Engineer: The target is the abasic site processing protein from Eubacteriales.

Target sequence: MCGRYYIDQEDTLSEIRQIIDAVNRRYQDSQVIKELRLGEISPGQIVPAVRLRRSEDSSVLIPELVRWGFKKPQGKGLLINARSETAAEKPTFRRPLRTARLLIPAHAFFEWRTDKRSNKKIKMKCYNPQSEMFYMAAIARQEPLSDPEDASDRVMRFVILTTQANESVQSIHDRMPLIIPGNHVRAFLEDESEAIRILSRPVDIMLSAVQVD

Starting nanobody, numbered sequentially along its chain: EVQLVESGGGLVQPGGSLRLSCAASGRGFSYLTMAWFRQAPGQEREFVAGIFGGSGRILYADSVRGRFTNSRDNSKNTLYLQMNSLRAEDTAVYYCAAVYLNLGSLKSDPKSYEYWGQGTLVTVSS

Predicted structure:
Amino acid sequence: MCGRYYIDQEDTLSEIRQIIDAVNRRYQDSQVIKELRLGEISPGQIVPAVRLRRSEDSSVLIPELVRWGFKKPQGKGLLINARSETAAEKPTFRRPLRTARLLIPAHAFFEWRTDKRSNKKIKMKCYNPQSEMFYMAAIARQEPLSDPEDASDRVMRFVILTTQANESVQSIHDRMPLIIPGNHVRAFLEDESEAIRILSRPVDIMLSAVQVD
Amino acid sequence: EVQLVESGGGLVQPGGSLRLSCAASGRGFSYLTMAWFRQAPGQEREFVAGIFGGSGRILYADSVRGRFTNSRDNSKNTLYLQMNSLRAEDTAVYYCAAVYLNLGSLKSDPKSYEYWGQGTLVTVSS
């Protein structure tokens, strides 16, 4: 289960830095910017994302702050992932997939490999050795406000789309985030039909992993 | 909210020079990705020169490389286009455009820009 990822706040050169700076500018007068989390990201935190805004004459990338996790009914915690193989069919995810796709920038994600002899959990940092960052596919929704006066309650919530782990990750865990290569960013964000095609035939991106605990 | 105002257009002889200015209002000028586009009558808008937000990297269309210089003064919130060795085919309305986020190879696509000025006319004629 993909429940932890990493944004290196020391990075000055990658597209993630551009996104962080754009979010800081957009939200500089809002209380919600004070809740922005970088570094090791956990569910429930407010983080940077990218969406697309289309009009007749423009198609511009929009930096946004979003909160990780859909609220479960009856206060039972958070849904943090959606399986890309079934998201179009599930009532919880069908409309978010159709109308509110996002990209979540990251330098890495974390997974825990179970050592079968000791039953010990070993924390692994998974990253793209060919690039300084990647985008994880996500879907979002606006949830009912519990406190209308709390600006952070107005941010959309998201779940990360997941896929079957490829050969580079399968020794660690059976699932991985669905990673969108840069040349597919606009296709994923612009059009539902293109997004579904990408989900059904994801580009196979081989990652490296290092133990970090 | 960003507002852009171009100035400095006018009539100039072939081989002459002209300097365009684009004054920007709003916050975060140094993080804006900004570009000059031009449009001749009956033509689509054509990318001329761009400057990346943050890094300040500059990109030129092939047709103007070596003749035009794009620069930015963050203290004055102003983008400049110095146009030298002007030719008749440089005649166009020149537009300043900006966006907070423009990733990858999309700098030359006018659809990727959110804010636009009203334009300033440059006429190169003897």
């Amino acid at each position: 289960m993909c429940g932890r990822y990493y944004i290196d706040q020391e990075d000055t050169l990658s597209e993630i830095r551009q996104i962080i700076d754009a979010v800081n500018r957009r939200y500089q007068d809002s209380q919600v910017i004070k809740e922005l989390r970088l570094g090791e990201i956990s569910p429930g935190q407010i983080v940077p994302a990218v969406r697309l805004r289309r009009s007749e004459d423009s198609s511009v990338l929009i930096p946004e702050l979003v909160r990780w996790g859909f609220k479960k009914p009856q206060g039972k915690g958070l849904l943090i992932n959606a399986r890309s193989e079934t998201a179009a069919e599930k009532p919880t995810f069908r409309r978010p997939l159709r109308t509110a796709r996002l990209l979540i920038p990251a330098h890495a994600f974390f997974e825990w490999r179970t050592d079968k002899r000791s039953n010990k959990k070993i924390k692994m940092k998974c990253y793209n050795p060919q690039s300084e960052m990647f985008y994880m596919a996500a879907i979002a929704r606006q949830e009912p406000l519990s406190d209308p006066e709390d600006a952070s309650d107005r941010v959309m919530r998201f779940v990360i789309l997941t896929t079957q782990a490829n050969e580079s990750v399968q020794s660690i865990h059976d699932r991985m985030p669905l990673i969108i290569p840069g040349n597919h960013v606009r296709a994923f964000l612009e059009d539902e039909s293109e997004a579904i095609r990408i989900l059904s035939r994801p580009v196979d991106i081989m990652l490296s992993a290092v133990q970090v605990d | 909210e960003v507002q852009l105002v171009e100035s400095g257009g006018g009539l100039v002889q072939p081989g002459g020079s002209l300097r365009l200015s684009c004054a920007a209002s709003g916050r975060g000028f140094s993080y804006l990705t900004m570009a000059w586009f031009r449009q001749a009558p009956g033509q689509e808008r054509e990318f001329v020169a761009g400057i990346f937000g943050g890094s300040g990297r500059i990109l030129y269309a092939d047709s103007v490389r070596g003749r035009f210089t794009n620069s930015r003064d963050n203290s004055k919130n102003t983008l400049y286009l110095q146009m030298n060795s002007l030719r008749a085919e440089d005649t166009a309305v020149y537009y300043c455009a900006a966006v907070y986020l423009n990733l990858g190879s999309l700098k030359s696509d006018p659809k990727s820009y959110e804010y636009w000025g009203q334009g300033t006319l440059v006429t190169v004629s003897s």

Analyst: All structures and binding outcomes here are computed, not measured.

Engineer: Does swapping G28→V + L103→S in the nanobody make it bind the target better?

Analyst: No, it is predicted to bind far worse. Originally, L103 in the binder's CDR3 loop rests against target E15, L61 and Y135, while G28 in CDR1 just grazes target R25. The variant has no reliable pose. A small polar serine may leave that patch uncovered, but either swap could be responsible. The starting design stays.

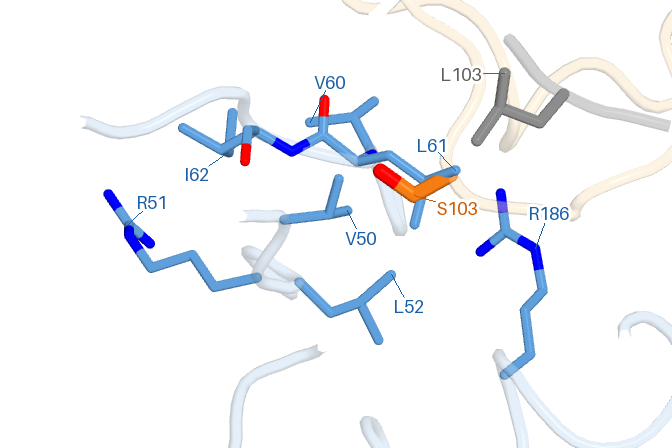
L103→S overlaid on the earlier pose, with the old side chain gray, the new one orange and target residues, including V60, L61 and R186, blue. Only one of the repeated predictions is pictured each time, with dashes for its possible hydrogen bonds; the text follows the consensus of the predictions, so the two can differ.

Engineer: What is the net effect on binding of L101→A?

Analyst: A large predicted loss. L101 in CDR3 sits among target Q18, I19, V50, L61 and P63, a mostly hydrophobic cluster. Alanine's single methyl group probably cannot fill that space, and the binder can no longer be placed with confidence. L101 stays.

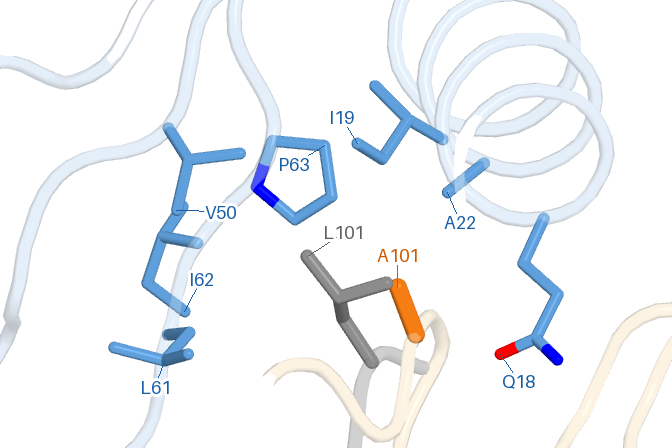
L101→A among target Q18, I19, V50, L61 and P63.

Engineer: Is the Y31→F variant going to bind worse?

Analyst: No, about equally in the predictions. Either ring at this CDR1 position lies against target D21 and R25, which suggests that the tyrosine hydroxyl adds little. The swap is not kept.

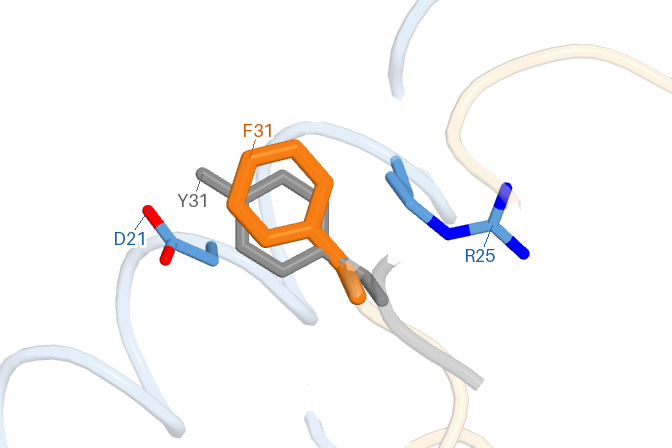
Y31→F beside target D21 and R25.

Engineer: Is complex formation favoured or disfavoured by L103→I + Y113→F?

Analyst: Favoured, as modelled. Binder I103 keeps the contacts with target E15, L61 and Y135 and adds Q18 and I19. Further along CDR3, Y113 only brushes target S58 and V60, and F113 only V60. Isoleucine's branching may fit the target helix more closely, though neither swap is tested alone. Both go into the best design so far.

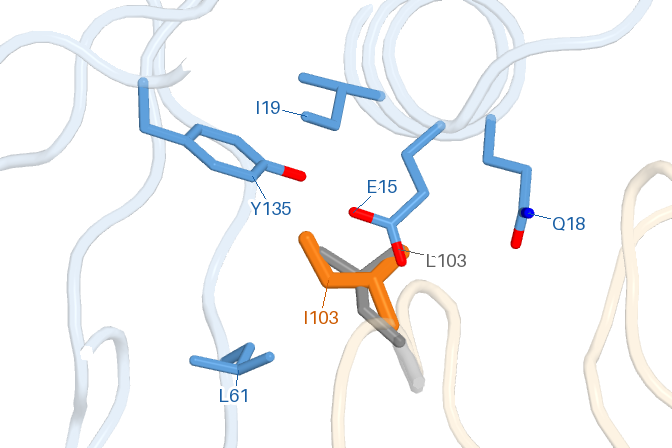
L103→I with target E15, Q18, I19, L61 and Y135.

Engineer: Does I103→H + E114→Q improve on that?

Analyst: No, predicted binding falls sharply, and no dependable pose emerges. The swaps put a polar ring in place of the binder's hydrophobic I103 and neutralise CDR3's E114, which forms a salt bridge with target R53 and touches V60. Either could hurt, and both are dropped.

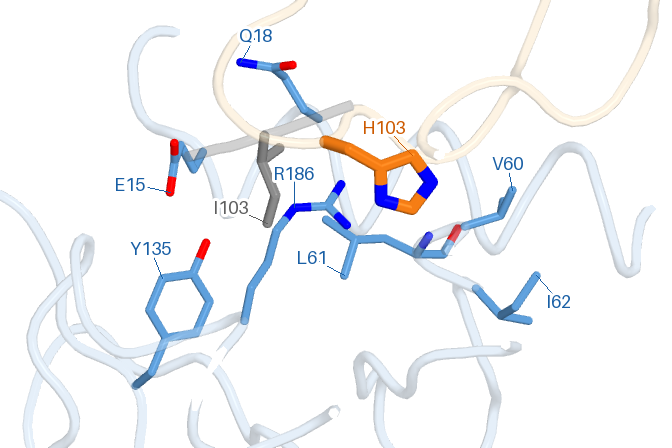
I103→H overlaid on the earlier pose, near target E15, Q18, L61 and Y135.

Engineer: What is the net effect of G28→E + K111→H?

Analyst: A net loss in predicted binding. Binder E28 gains a salt bridge to target R25. In CDR3, H111 keeps the lysine's contact with target S58 and its backbone hydrogen bond to S59, and also reaches D57. These apparent gains do not explain the loss. Neither swap is kept.

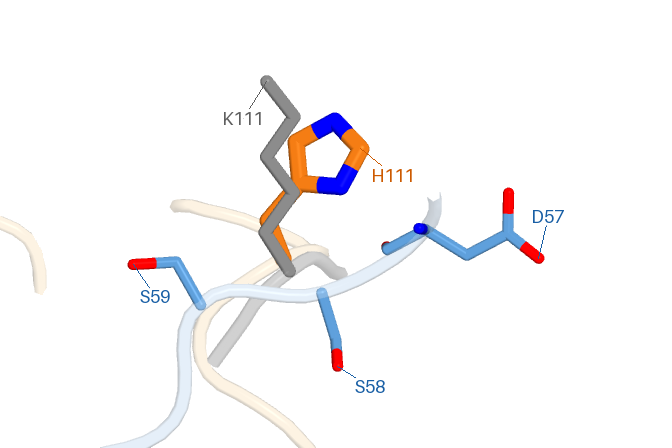
K111→H beside target D57, S58 and S59.

Engineer: Will G28→Y + I103→F bind worse?

Analyst: Yes, it is expected to. Binder Y28 leans on target R25, but F103 holds only target E15 and L61, giving up Q18, I19 and Y135. Binder G104 also loses its backbone hydrogen bond to target E15, although K111 picks up target D57. The rigid ring may displace the loop, but the effect of Y28 cannot be separated. The best design so far stands.

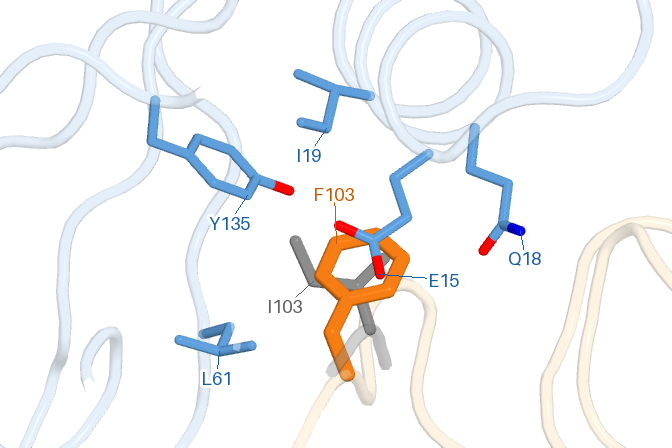
I103→F with target E15, Q18, I19, L61 and Y135.

Engineer: Does V99→I + I103→L favour or disfavour the complex?

Analyst: It strongly disfavours it in the predictions, leaving no trustworthy pose. Beforehand, V99 in CDR3 only skims target V60, while I103 meets target E15, Q18, I19, L61 and Y135. The starting design accommodates L103, so suspicion falls on the bulkier I99 or on the combination, but the contacts do not account for so large a drop. Both swaps are discarded.

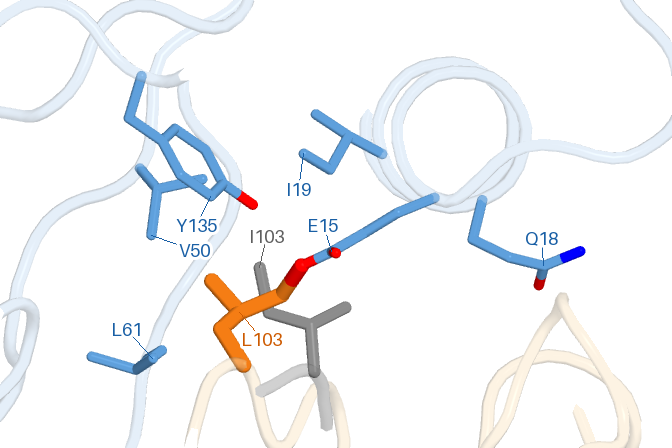
I103→L among target E15, Q18, I19, V50, L61 and Y135.

Engineer: Does I103→R alone make it bind better?

Analyst: No, modelled binding is far worse, with no settled pose. This round isolates binder position 103. Target E15 could offer arginine a charge partner, but the long, charged side chain probably suits the neighbouring I19, L61 and Y135 poorly. I103 stays.

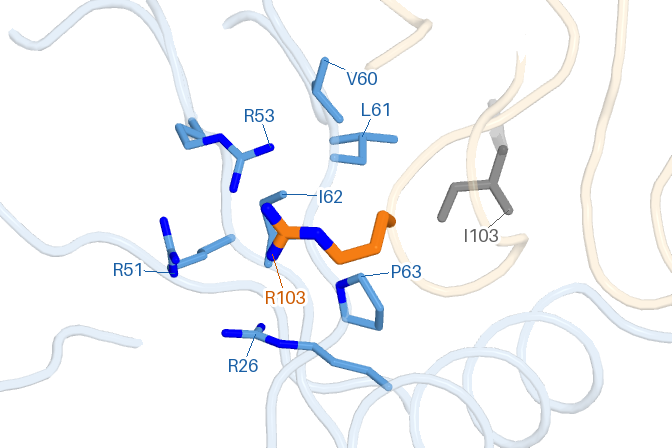
I103→R overlaid on the earlier pose, near target R53, V60, L61 and I62.

Engineer: What is the net effect when the best design so far takes Y31→S + G104→S?

Analyst: A large predicted gain. Binder S31 still touches target R25, so the ring seems dispensable. In CDR3, S104 keeps the backbone hydrogen bond to target E15 and adds one through its hydroxyl, a good partner for a carboxylate.

The surroundings shift too. Binder F52 meets target Q18 as binder L101 leaves it, I103 reaches target V185, and S105 hydrogen-bonds to the backbone of target G182. Firmer anchoring at E15 is a plausible cause, though S31 may contribute. Both swaps carry forward.

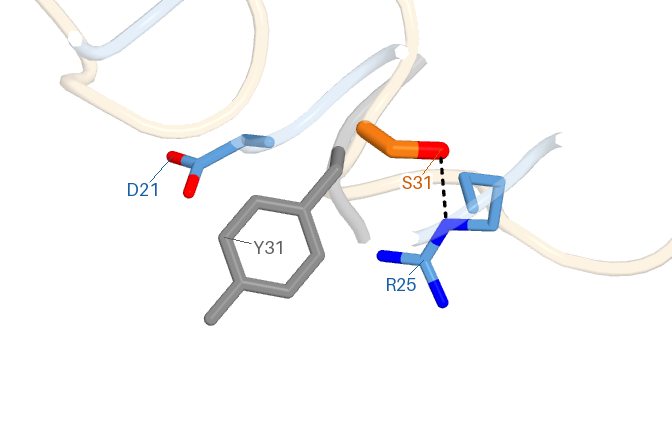
Y31→S beside target D21 and R25.

Engineer: Is K107→V going to bind worse?

Analyst: No, it is predicted to bind better. Neither residue at this CDR3 position makes a lasting contact with the target, and binder S112 loses its hydrogen bond to target R186, so the contacts leave the gain unexplained. An effect on loop shape or overall charge is possible. V107 joins the best design so far.

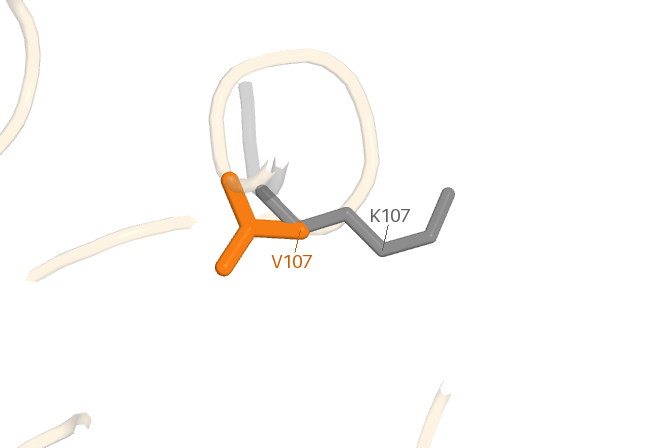
K107→V, with no target residue close enough to be drawn.

Engineer: Is complex formation favoured or disfavoured by L101→A + L106→T?

Analyst: Heavily disfavoured, as computed, with no convincing pose. Both swaps shrink CDR3 leucines: L101 nestles among target I19, A22, V50, L61 and P63, and L106 lies against target L61 and R186. L101→A is damaging alone in the earlier round and may be enough here, so the effect of T106 is unknown. Both leucines stay.

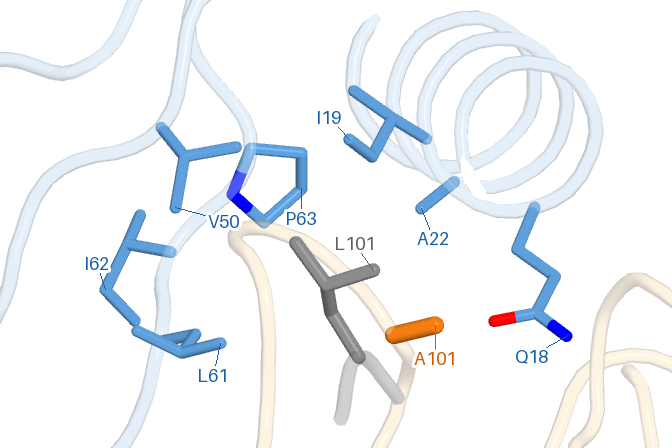
L101→A overlaid on the earlier pose, among target I19, A22, V50, L61 and P63.

Engineer: Does K111→F make it bind better?

Analyst: No, predicted binding stays about the same. Binder K111 forms a salt bridge with target E190 but also sits near the like charge of target R186. F111 sheds both, touches target D57 and keeps the backbone bond to S59, while binder S55 gains contact with target Q18. The lost attraction and relieved repulsion may cancel. K111 stays.

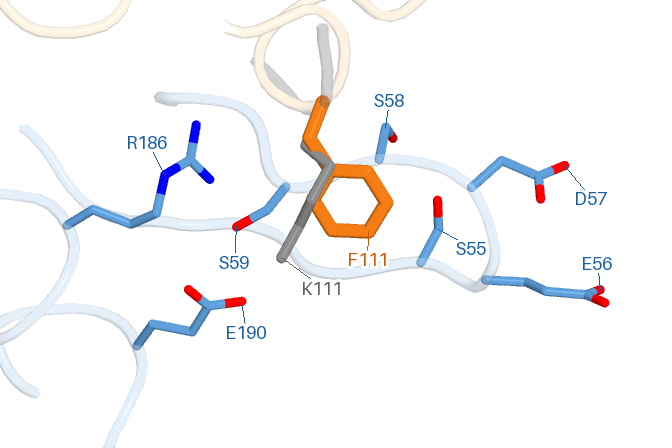
K111→F with target D57, S58, S59, R186 and E190.

Engineer: What is the net effect of G53→K + L106→Y?

Analyst: A net loss in modelled binding. In CDR2, G53 hardly reaches target Q18, whereas K53 forms a salt bridge with target D21. Binder Y106 gives up target L61, lies against N183, V185 and R186, and hydrogen-bonds to their backbone and that of G182.

Elsewhere, binder L101 regains target Q18 and S105 bonds to the backbone of target N183, but binder S55 loses its hydrogen bond to Q18. The new polar contacts may not repay what is lost, including their interactions with water. Neither swap is kept.

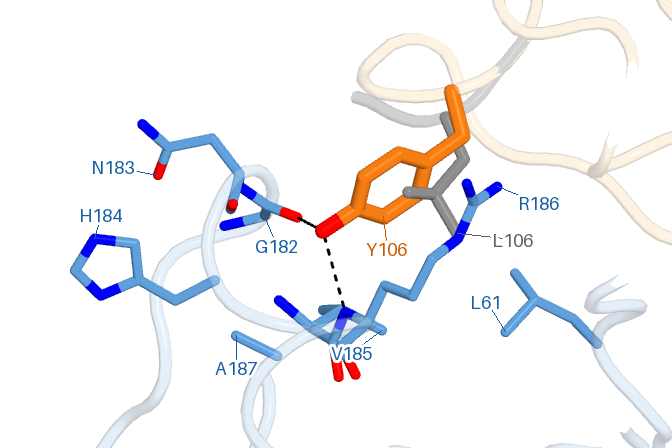
L106→Y near target L61, G182, N183, V185 and R186.

Engineer: Will S104→G + S112→M bind worse?

Analyst: Yes, far worse in the predictions. Binder G104 retains the backbone bond to target E15 but has no hydroxyl to offer. In CDR3, S112 only grazes target S59, V60 and R186, while M112 presses against target S59, L61 and R186. The result fits a useful role for S104, though methionine could also crowd the interface. Both serines stay.

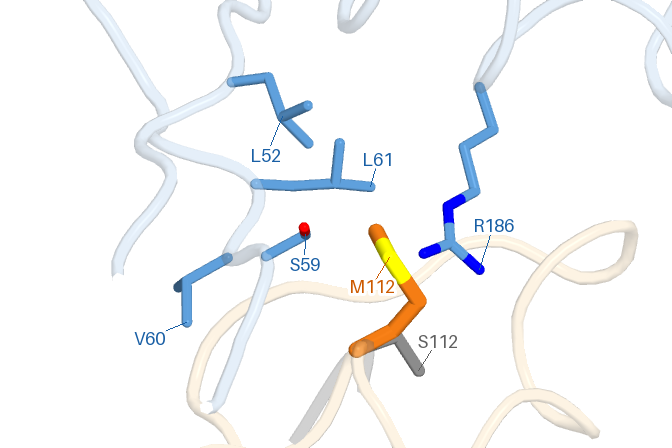
S112→M beside target S59, V60, L61 and R186.

Engineer: Is the complex favoured or disfavoured by I103→Y + E114→D?

Analyst: Strongly disfavoured, as predicted, and its pose is uncertain. Binder I103 fits against target E15, L61 and V185, where tyrosine may be too bulky. D114 keeps the charge of E114 but may be too short to reach target R53. The two effects cannot be separated, and neither swap is kept.

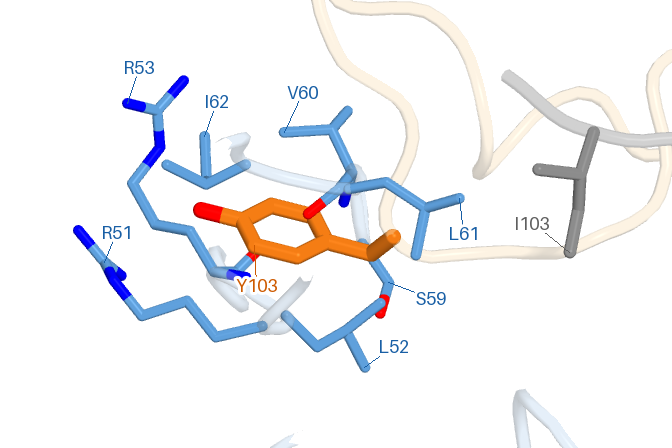
I103→Y overlaid on the earlier pose, near target R53, S59, V60 and L61.

Engineer: Which design comes out best overall?

Analyst: The one carrying Y31→S + L103→I + G104→S + K107→V + Y113→F. It is predicted to bind far better than the start, with a confidently modelled interface.

Final sequence: EVQLVESGGGLVQPGGSLRLSCAASGRGFSSLTMAWFRQAPGQEREFVAGIFGGSGRILYADSVRGRFTNSRDNSKNTLYLQMNSLRAEDTAVYYCAAVYLNISSLVSDPKSFEYWGQGTLVTVSS

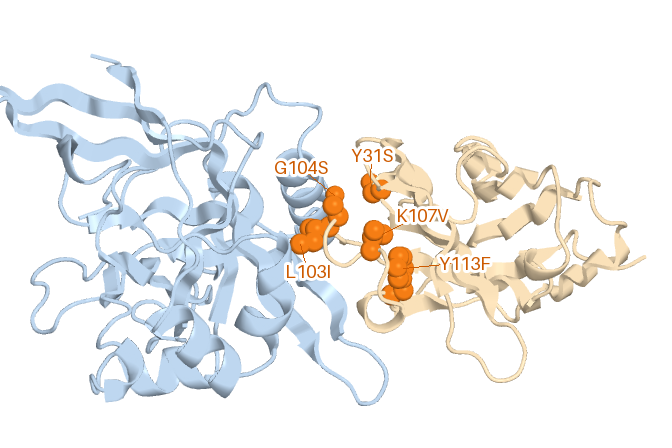
The whole final complex, with the target pale blue, the binder pale orange and the side chains that differ from the start as orange spheres.

Engineer: What does this target want from a binder?

Analyst: The predictions favour a CDR3 that lays aliphatic side chains around target L61. The clearest case is binder L101, which also meets target I19, A22, V50 and P63. Isoleucine is preferred at binder position 103, and L106 spans target L61 and R186.

Around that core, they favour well-placed polar groups: binder S104 bonding to target E15, S105 to the backbone of target G182, and the acidic D109 and E114 pairing with target R186 and R53 respectively. From CDR2, F52 and S55 engage target Q18. None of these is tested alone. Binder position 111 holds target S59 through its backbone and accepts lysine or phenylalanine, position 31 needs no ring, and valine is preferred to lysine at 107 for reasons the contacts do not show.

The predictions argue against shrinking binder L101 or putting arginine at 103. Less certainly, since these come from paired swaps, they also argue against rings or serine at 103, removing the S104 hydroxyl, and shortening or neutralising E114. Extra contacts alone are a poor guide, as the variants that add salt bridges to target D21 or R25 are both predicted to bind worse.